A nanobody against a gp53-like domain, one design at a time

A histidine stands on a strand of the target, a gp53-like domain-containing protein from Enterobacteriaceae, amid a patch rich in small residues such as alanine, glycine and serine. Our binder is a nanobody modelled against that patch. All structures and binding outcomes here are computed, and none has been checked by experiment.

Target sequence: MMSGNGYIYIPCIATTGNPVKLMLQRGTVATQKGADAGYALPFAFPYAGLFATGNRGTSGYNAAMNVRIASRTHISIQNWLPSGEGTEDCCFIALGY

Starting nanobody: QVQLVESGGGLVQTGGSLRLSCAASGRIDSDYHIGWFRQAPGKEREFVSSISLRDGIAFYANSVKGRFTISRDNAKNTVYLQMNSLKAEDTAVYYCAAARREDDDPLEESDIDYWGQGTQVTVSS

A model of the two together, with the target as the first chain:
């Protein structure tokens, strides 16, 4: 069963030769307009986040969303909408382990 | 070594706005995060918002996201909390808090190095 937030593990071999699992997760987060802010990931990476990307997840006017890993537990999203009340959804995917 | 002085608290109607200020003095540098916790009567103190002095990345509790905005003025070592669309549940003593951090995670109460004295915010209907 798939839902709005979710993840999979991808079996891999690290450069050291050891087996590891990459975690690919997806989700939607309500982001603060006009802010560069951190948001909790729906699922913490066991060791580290590696990569994230995303964009505004609702129809209507466009907004740039700068998305990147902040930590194993958080994603940073700069929401380029003008400052103001309310939030805008960012759909994202993030990869880590 | 660091002093935090809050100002801007007061009485406001539901739906109104207030702006809190936290002026930091002493040995504070870009490795600090400054933010706000609040304590309502009979409740435990809870995280509200914080901002990194290094890169300006902010954090917001889910209960205030979309209504409160934290900002900084590093030249003045001052952090501001703009509180809009205030609700009765926002009534609390608001404490400025600072901690030295090298990561981009939100402030946690157990890690706070310095606390302010608190400023009362009362939201009436």
């Amino acid at each position: 069963m798939m839902s709005g937030n979710g993840y999979i593990y991808i079996p891999c071999i690290a450069t050291t030769g050891n087996p590891v699992k990459l975690m690919l997760q997806r989700g939607t987060v309500a982001t603060q307009k006009g802010a560069d802010a951190g948001y909790a990931l729906p699922f913490a990476f066991p060791y580290a986040g590696l990569f994230a990307t995303g964009n505004r997840g609702t129809s209507g006017y466009n907004a740039a969303m700068n998305v990147r890993i902040a930590s194993r537990t958080h994603i940073s999203i700069q929401n380029w909408l003008p400052s103001g009340e309310g939030t805008e959804d960012c759909c994202f995917i993030a990869l880590g382990y | 070594q660091v002093q935090l002085v809050e100002s801007g608290g007061g009485l406001v109607q539901t739906g109104g706005s207030l702006r809190l200020s936290c002026a930091a003095s002493g040995r504070i540098d870009s490795d600090y995060h400054i933010g706000w916790f609040r304590q309502a009567p009979g409740k435990e103190r809870e995280f509200v918002s914080s901002i990194s002095l290094r890169d300006g990345i902010a954090f917001y509790a889910n209960s205030v996201k979309g209504r409160f905005t934290i900002s900084r003025d590093n030249a003045k070592n001052t952090v501001y909390l703009q509180m809009n669309s205030l609700k009765a549940e926002d009534t609390a003593v608001y404490y400025c808090a600072a901690a030295r951090r090298e990561d981009d995670d939100p402030l946690e109460e157990s890690d706070i190095d310095y606390w302010g004295q608190g400023t009362q915010v009362t939201v009436s209907s």

Numbering is sequential along each chain, with no antibody scheme, and the histidine is target His74. The nanobody's CDR2 loop lies along target Asp36, Ala37 and Gly38, its CDR3 loop reaches Ser71 and His74, and its framework meets the target around Gln32 and Glu85. A script chooses the replacements, and each design is built on the running best and compared with it.

Binder Ile57, in CDR2, rests against target Asp36 and Ala37. Does Ile57→Phe leave binding intact?

Prediction: No, it impairs binding. The nanobody cannot be placed reliably, so no contacts explain the loss.

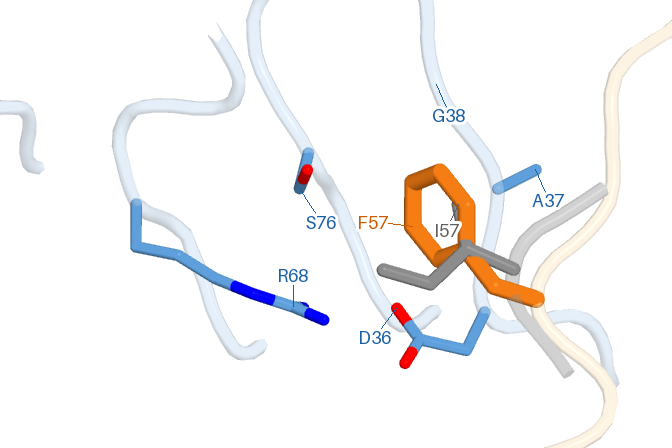
Ile57→Phe near target Asp36 and Ala37, with the old side chain gray, the new one orange and target residues blue. Here and below, any dashes link polar atoms that lie close in one sampled model; the text follows the consensus of the predictions, so the two can differ.

Binder Ala58 makes backbone hydrogen bonds with target Asp36 and Gly38, while Asp105 in CDR3 hydrogen-bonds to target Ser71 and His74. Gain, loss or no change from Ala58→Lys + Asp105→Leu?

Prediction: A large loss, with no dependable pose. Leucine cannot make aspartate's side-chain hydrogen bonds, though the lysine may share the blame.

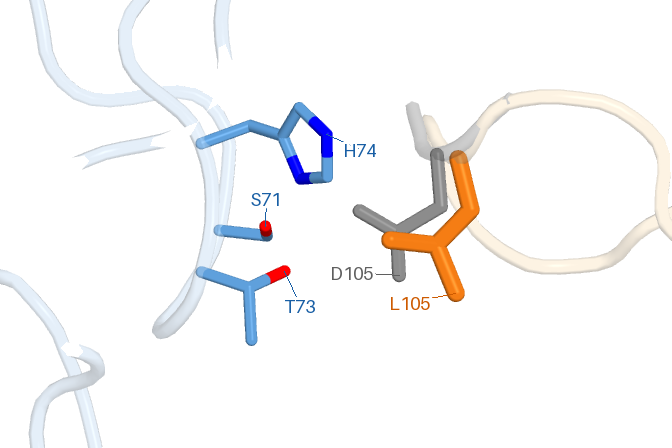
Asp105→Leu, overlaid on the earlier pose, beside target Ser71, Thr73 and His74.

Binder Ala58 engages target Asp36 and Gly38 through its backbone. Does Ala58→Gln compromise binding?

Prediction: It doesn't; it strengthens it. The backbone bonds remain, and the longer side chain now lies against target Ala37, a likely source of the gain. Gln58 joins the running best.

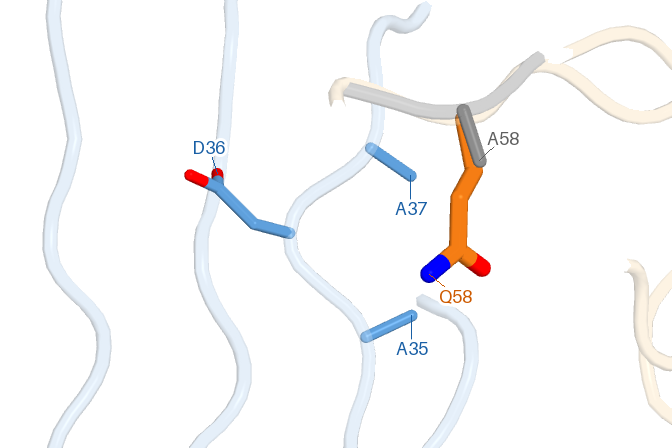
Ala58→Gln beside target Ala35, Asp36 and Ala37.

Binder Gln58 now pairs with the target strand and covers its Ala37. Does Gln58→Val leave binding intact?

Prediction: No, it weakens it. Valine keeps the same backbone bonds and still meets Ala37, so the contacts alone do not explain the drop.

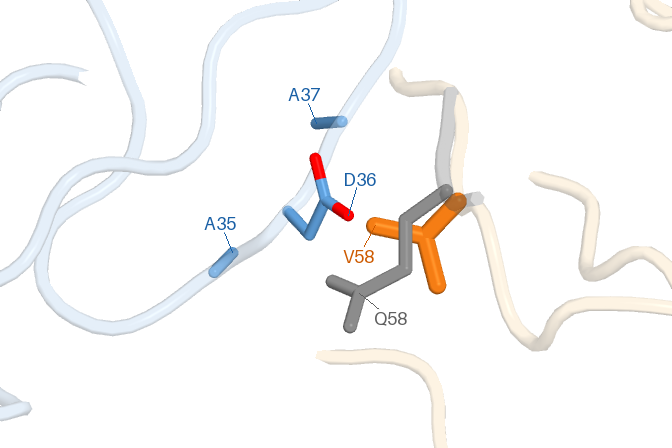
Gln58→Val beside target Ala35, Asp36 and Ala37.

Next to binder Gln58 on that strand, Phe59 leans on target Gly38 and His74. Gain, loss or no change from Gln58→Tyr + Phe59→Thr?

Prediction: A large loss, and the placement becomes uncertain. Threonine may be too small to span Gly38 and His74, but its effect cannot be separated from the tyrosine's.

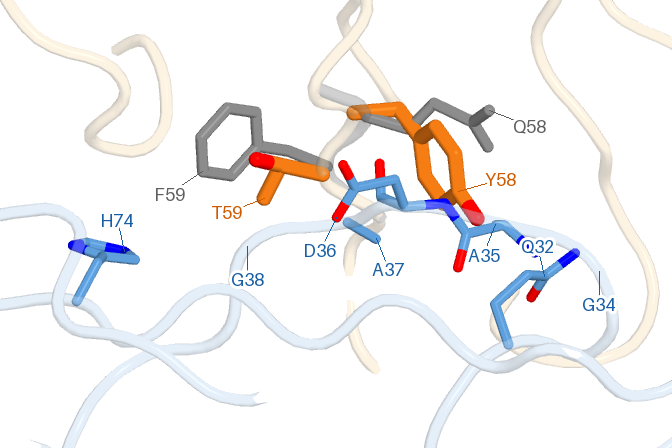
Gln58→Tyr + Phe59→Thr, overlaid on the earlier pose, near target Ala37, Gly38 and His74.

Binder Ile57 and Gln58 both contact target Asp36 and Ala37. Does Ile57→Asn + Gln58→Ile compromise binding?

Prediction: Yes, severely. No trustworthy pose emerges. Reversing the order of the nonpolar and polar side chains may suit this strand poorly.

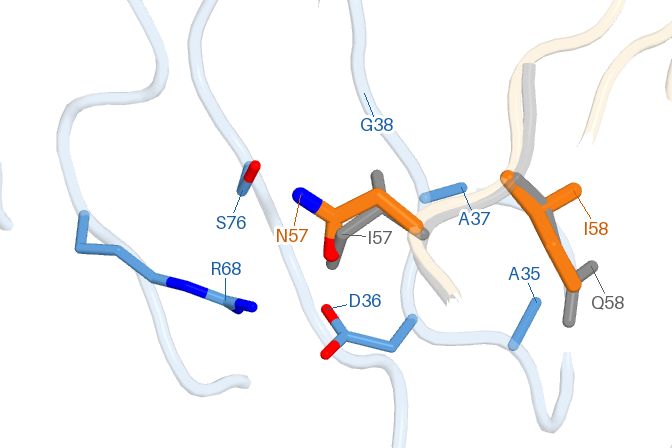
Ile57→Asn + Gln58→Ile, overlaid on the earlier pose, near target Asp36, Ala37 and Gly38.

Binder Gln58 touches target Ala37, and Pro106 in CDR3 sits against target His74. Does Gln58→Leu + Pro106→His leave binding intact?

Prediction: No, it greatly impairs binding, leaving the pose unresolved. Losing proline's rigid ring could loosen CDR3, although leucine may also contribute.

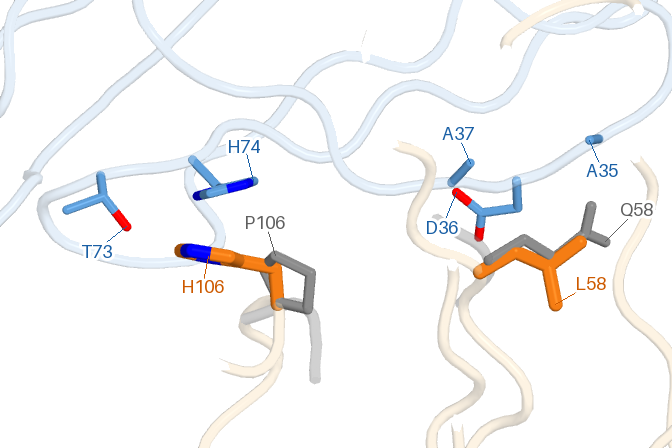
Gln58→Leu + Pro106→His near target Ala37, Thr73 and His74.

Binder Ile57 contacts target Asp36 and Ala37, while Asp104 in CDR3 only grazes target Ala70 and His74. Gain, loss or no change from Ile57→Phe + Asp104→Gly?

Prediction: Gain. Phe57 keeps isoleucine's contacts and extends to target Gly38 and Ser76, while Gly104 brushes target Ala70, Ser71 and His74. Phenylalanine fares worse in the starting nanobody, so its value seems to depend on context, perhaps on Gln58 or on room left by Gly104. Both replacements enter the running best.

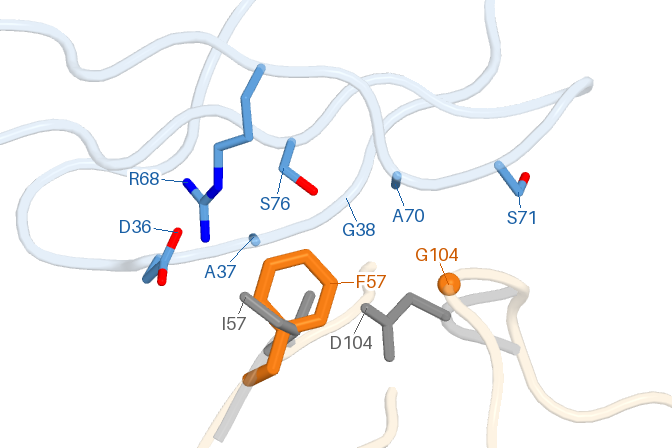
Ile57→Phe + Asp104→Gly near target Asp36, Gly38, Ala70 and Ser76.

Binder Phe57 spreads across target Asp36, Ala37, Gly38 and Ser76. Does Phe57→Trp compromise binding?

Prediction: Yes, badly. Tryptophan hydrogen-bonds to Asp36 and reaches target Ala70, but gives up Ala37, Gly38 and Ser76. Its double ring is probably too large to settle where phenylalanine does.

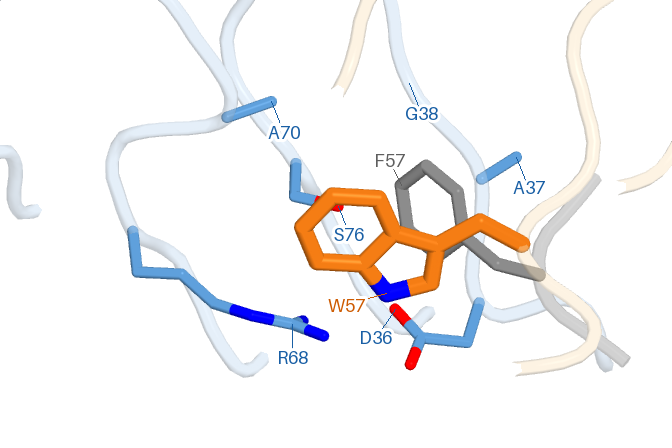
Phe57→Trp among target Asp36, Ala37, Ala70 and Ser76.

In the running best, Phe57 covers the target strand around Ala37, and Asp105 hydrogen-bonds to target Ser71, Thr73 and His74. Does Phe57→Tyr + Asp105→Trp leave binding intact?

Prediction: No, binding falls sharply, with no reliable placement. Tryptophan seems a poor substitute for a compact hydrogen-bond acceptor, and tyrosine's own effect stays unknown.

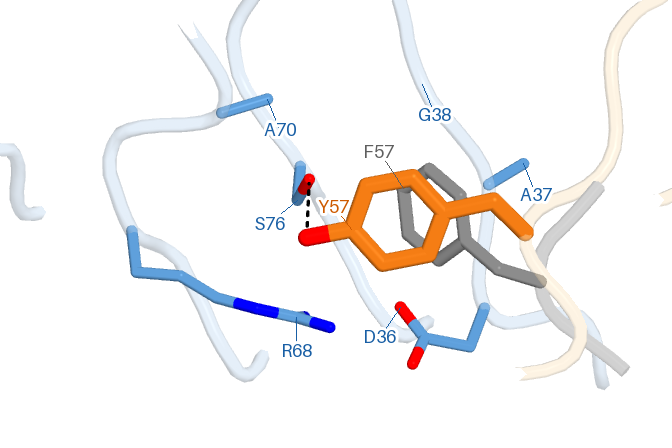
Phe57→Tyr near target Asp36, Gly38 and Ser76.

Binder Phe57 and Phe59 flank target Gly38, the first also touching Ser76 and the second His74. Gain, loss or no change from Phe57→His + Phe59→His?

Prediction: Loss. His57 stays against target Asp36 and Ala37 and adds hydrogen bonds to Ser76 and the Gly38 backbone. His59 keeps Gly38 but loses His74. The new bonds apparently do not make up for smaller, more polar rings.

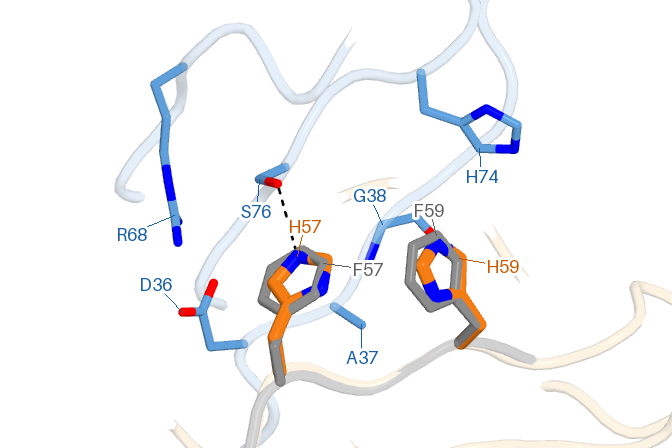
Phe57→His + Phe59→His near target Gly38, His74 and Ser76.

Binder Phe57 lies over target Ala37 and its neighbours, and binder Asp105 bonds to the polar cluster around target Thr73. Does Phe57→Ser + Asp105→Gln compromise binding?

Prediction: Yes, heavily, and no convincing pose remains. The design removes both a broad nonpolar surface and a negative charge, and either could be responsible.

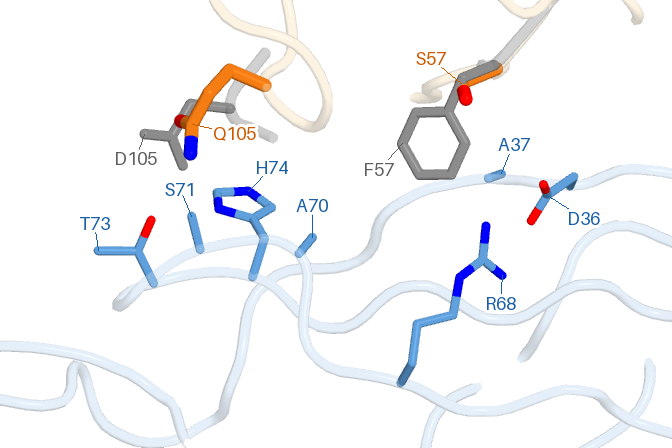
Phe57→Ser + Asp105→Gln, overlaid on the earlier pose, near target Ala37, Ser71 and His74.

Binder Gly104 makes only glancing contact with target Ala70, Ser71 and His74. Does Gly104→Tyr leave binding intact?

Prediction: Yes, essentially untouched. Tyrosine settles against Ala70, which suggests there is room for a large side chain but little to gain from it. The running best keeps Gly104.

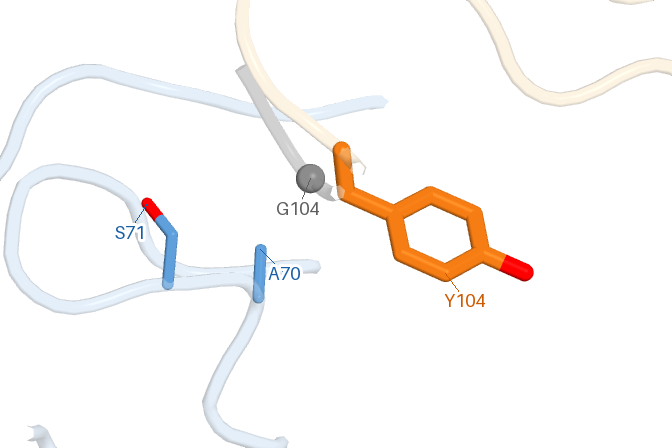
Gly104→Tyr beside target Ala70 and Ser71.

Binder Phe57 reaches from target Asp36 to Ser76, with binder Gln58 alongside on target Ala37. Gain, loss or no change from Phe57→Ile + Gln58→Leu?

Prediction: A large loss. Leu58 preserves glutamine's contacts, but Ile57 no longer reaches target Gly38 or Ser76. Farther away, the binder's framework Thr69 loses its hydrogen bond to target Gln32, hinting that the whole nanobody shifts.

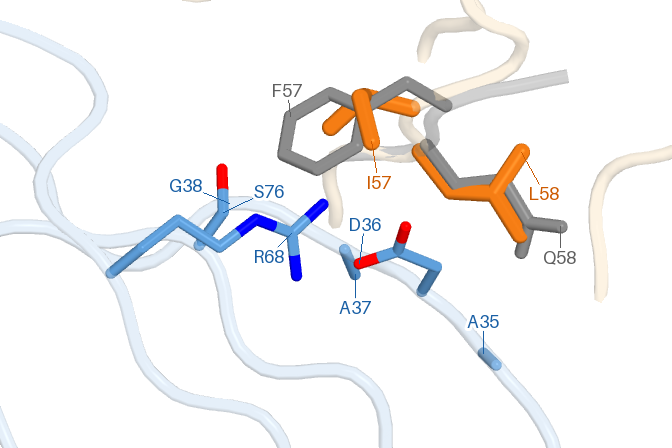
Phe57→Ile + Gln58→Leu near target Ala37, Gly38 and Ser76.

Binder Gly56 in CDR2 just skims target Asp36, and binder Phe59 rests on target Gly38 and His74. Does Gly56→Arg + Phe59→Lys compromise binding?

Prediction: Yes, greatly, and the pose is uncertain. Arginine might crowd the loop, or lysine might be a poor stand-in for a flat ring.

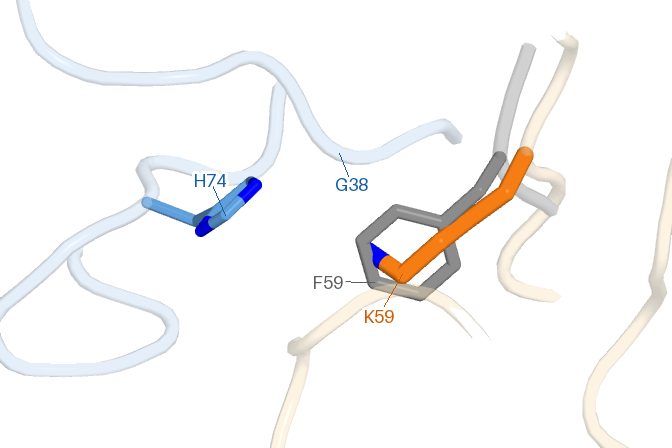
Phe59→Lys beside target Gly38 and His74.

Binder Gly104 sits lightly by target Ala70, while Asp105 bonds to target Ser71, Thr73 and His74. Does Gly104→Glu + Asp105→Asn leave binding intact?

Prediction: No, it impairs binding. Glu104 contacts Ala70 and hydrogen-bonds to target Ser76. Asn105 holds Ser71 and Thr73 but drops the bond to His74, a plausible cause of the decline.

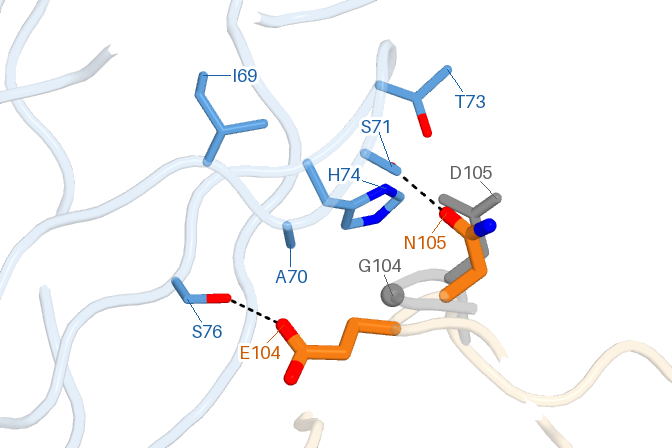
Gly104→Glu + Asp105→Asn near target Ala70, Ser71, His74 and Ser76.

Binder Asp105 presents a charged carboxylate to target Ser71, Thr73 and His74. Gain, loss or no change from Asp105→Asn alone?

Prediction: A large loss, without a dependable pose. Asparagine is nearly the same size, so aspartate's charge or its paired acceptor oxygens probably matter. The milder loss in the previous design suggests that Glu104 partly compensates.

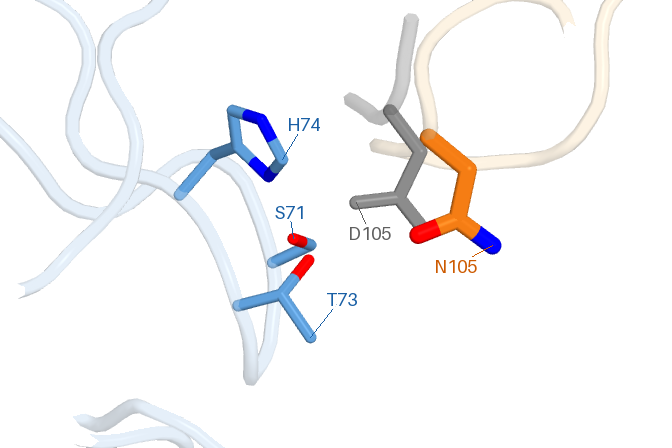
Asp105→Asn beside target Ser71, Thr73 and His74.

With no side chain, binder Gly104 scarcely meets target Ala70, Ser71 and His74. Does Gly104→Ser compromise binding?

Prediction: Yes, binding is compromised. Serine rests against Ala70, as the much larger tyrosine does without penalty, so neither size nor contacts explain the result.

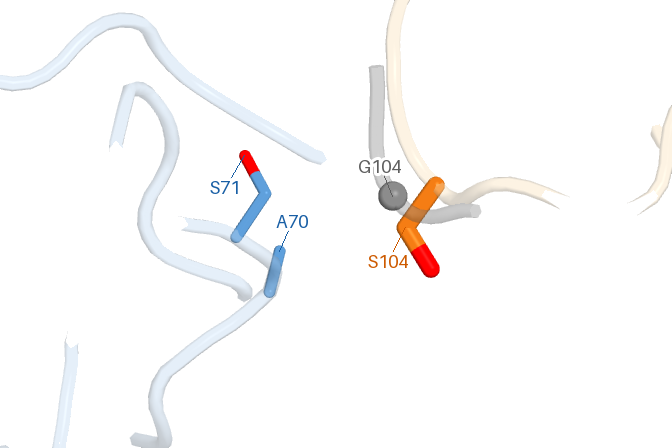
Gly104→Ser beside target Ala70 and Ser71.

Binder Pro106 leans on target His74, whereas Ser110, also in CDR3, has no lasting contact with the target. Does Pro106→Ser + Ser110→Val leave binding intact?

Prediction: No, it severely impairs binding, and the nanobody has no clear placement. Losing proline is the likelier cause, though valine could alter the loop indirectly.

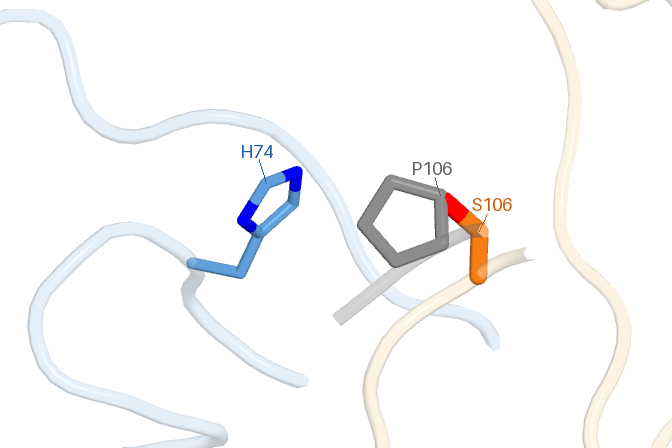
Pro106→Ser, overlaid on the earlier pose, beside target His74.

The best design overall carries Ile57→Phe + Ala58→Gln + Asp104→Gly. Its predicted binding is far better than the starting nanobody's, with moderate confidence in the modelled interface.

Final nanobody: QVQLVESGGGLVQTGGSLRLSCAASGRIDSDYHIGWFRQAPGKEREFVSSISLRDGFQFYANSVKGRFTISRDNAKNTVYLQMNSLKAEDTAVYYCAAARREDGDPLEESDIDYWGQGTQVTVSS

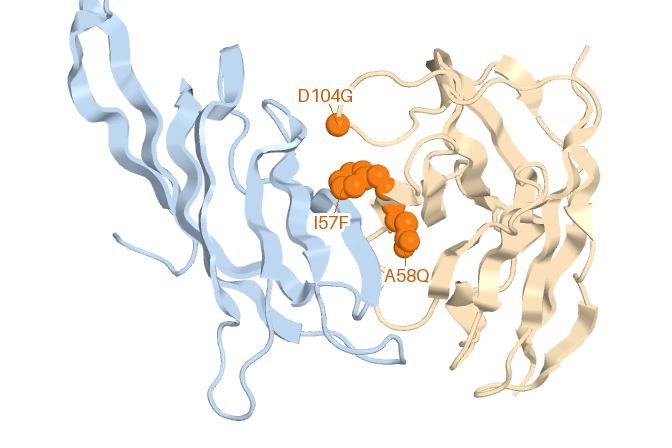
The final complex, with the target pale blue, the binder pale orange and the side chains that differ from the start as orange spheres.

So what does this target want from a binder? Along target Asp36 to Gly38, the predictions favor backbone pairing with CDR2, with glutamine at binder position 58 preferred to alanine or valine. They favor phenylalanine on either side. Phe57, in the company of Gln58 and Gly104, reaches target Ser76, and Phe59 spans target Gly38 and His74. Tryptophan at 57 is one to avoid, as is histidine in place of both rings.

At target Ser71, Thr73 and His74, the predictions favor aspartate at binder position 105, where even asparagine is costly. They also favor keeping Pro106 against His74, although the evidence for it, as for Phe59, comes only from paired replacements. Binder position 104 accepts glycine or tyrosine, while serine does worse.

The framework completes the modelled interface. Binder Tyr60, Gly66, Phe68 and Thr69 gather around target Gln32, binder Lys65 meets target Ala30 and Tyr39, and binder Asn84 and Ser85 meet target Glu85. No design varies these positions, so their preferences remain open. Within the loops, the predictions favor keeping Phe57, Gln58 and Phe59 along the target strand, and a short acidic side chain followed by proline at the target's histidine.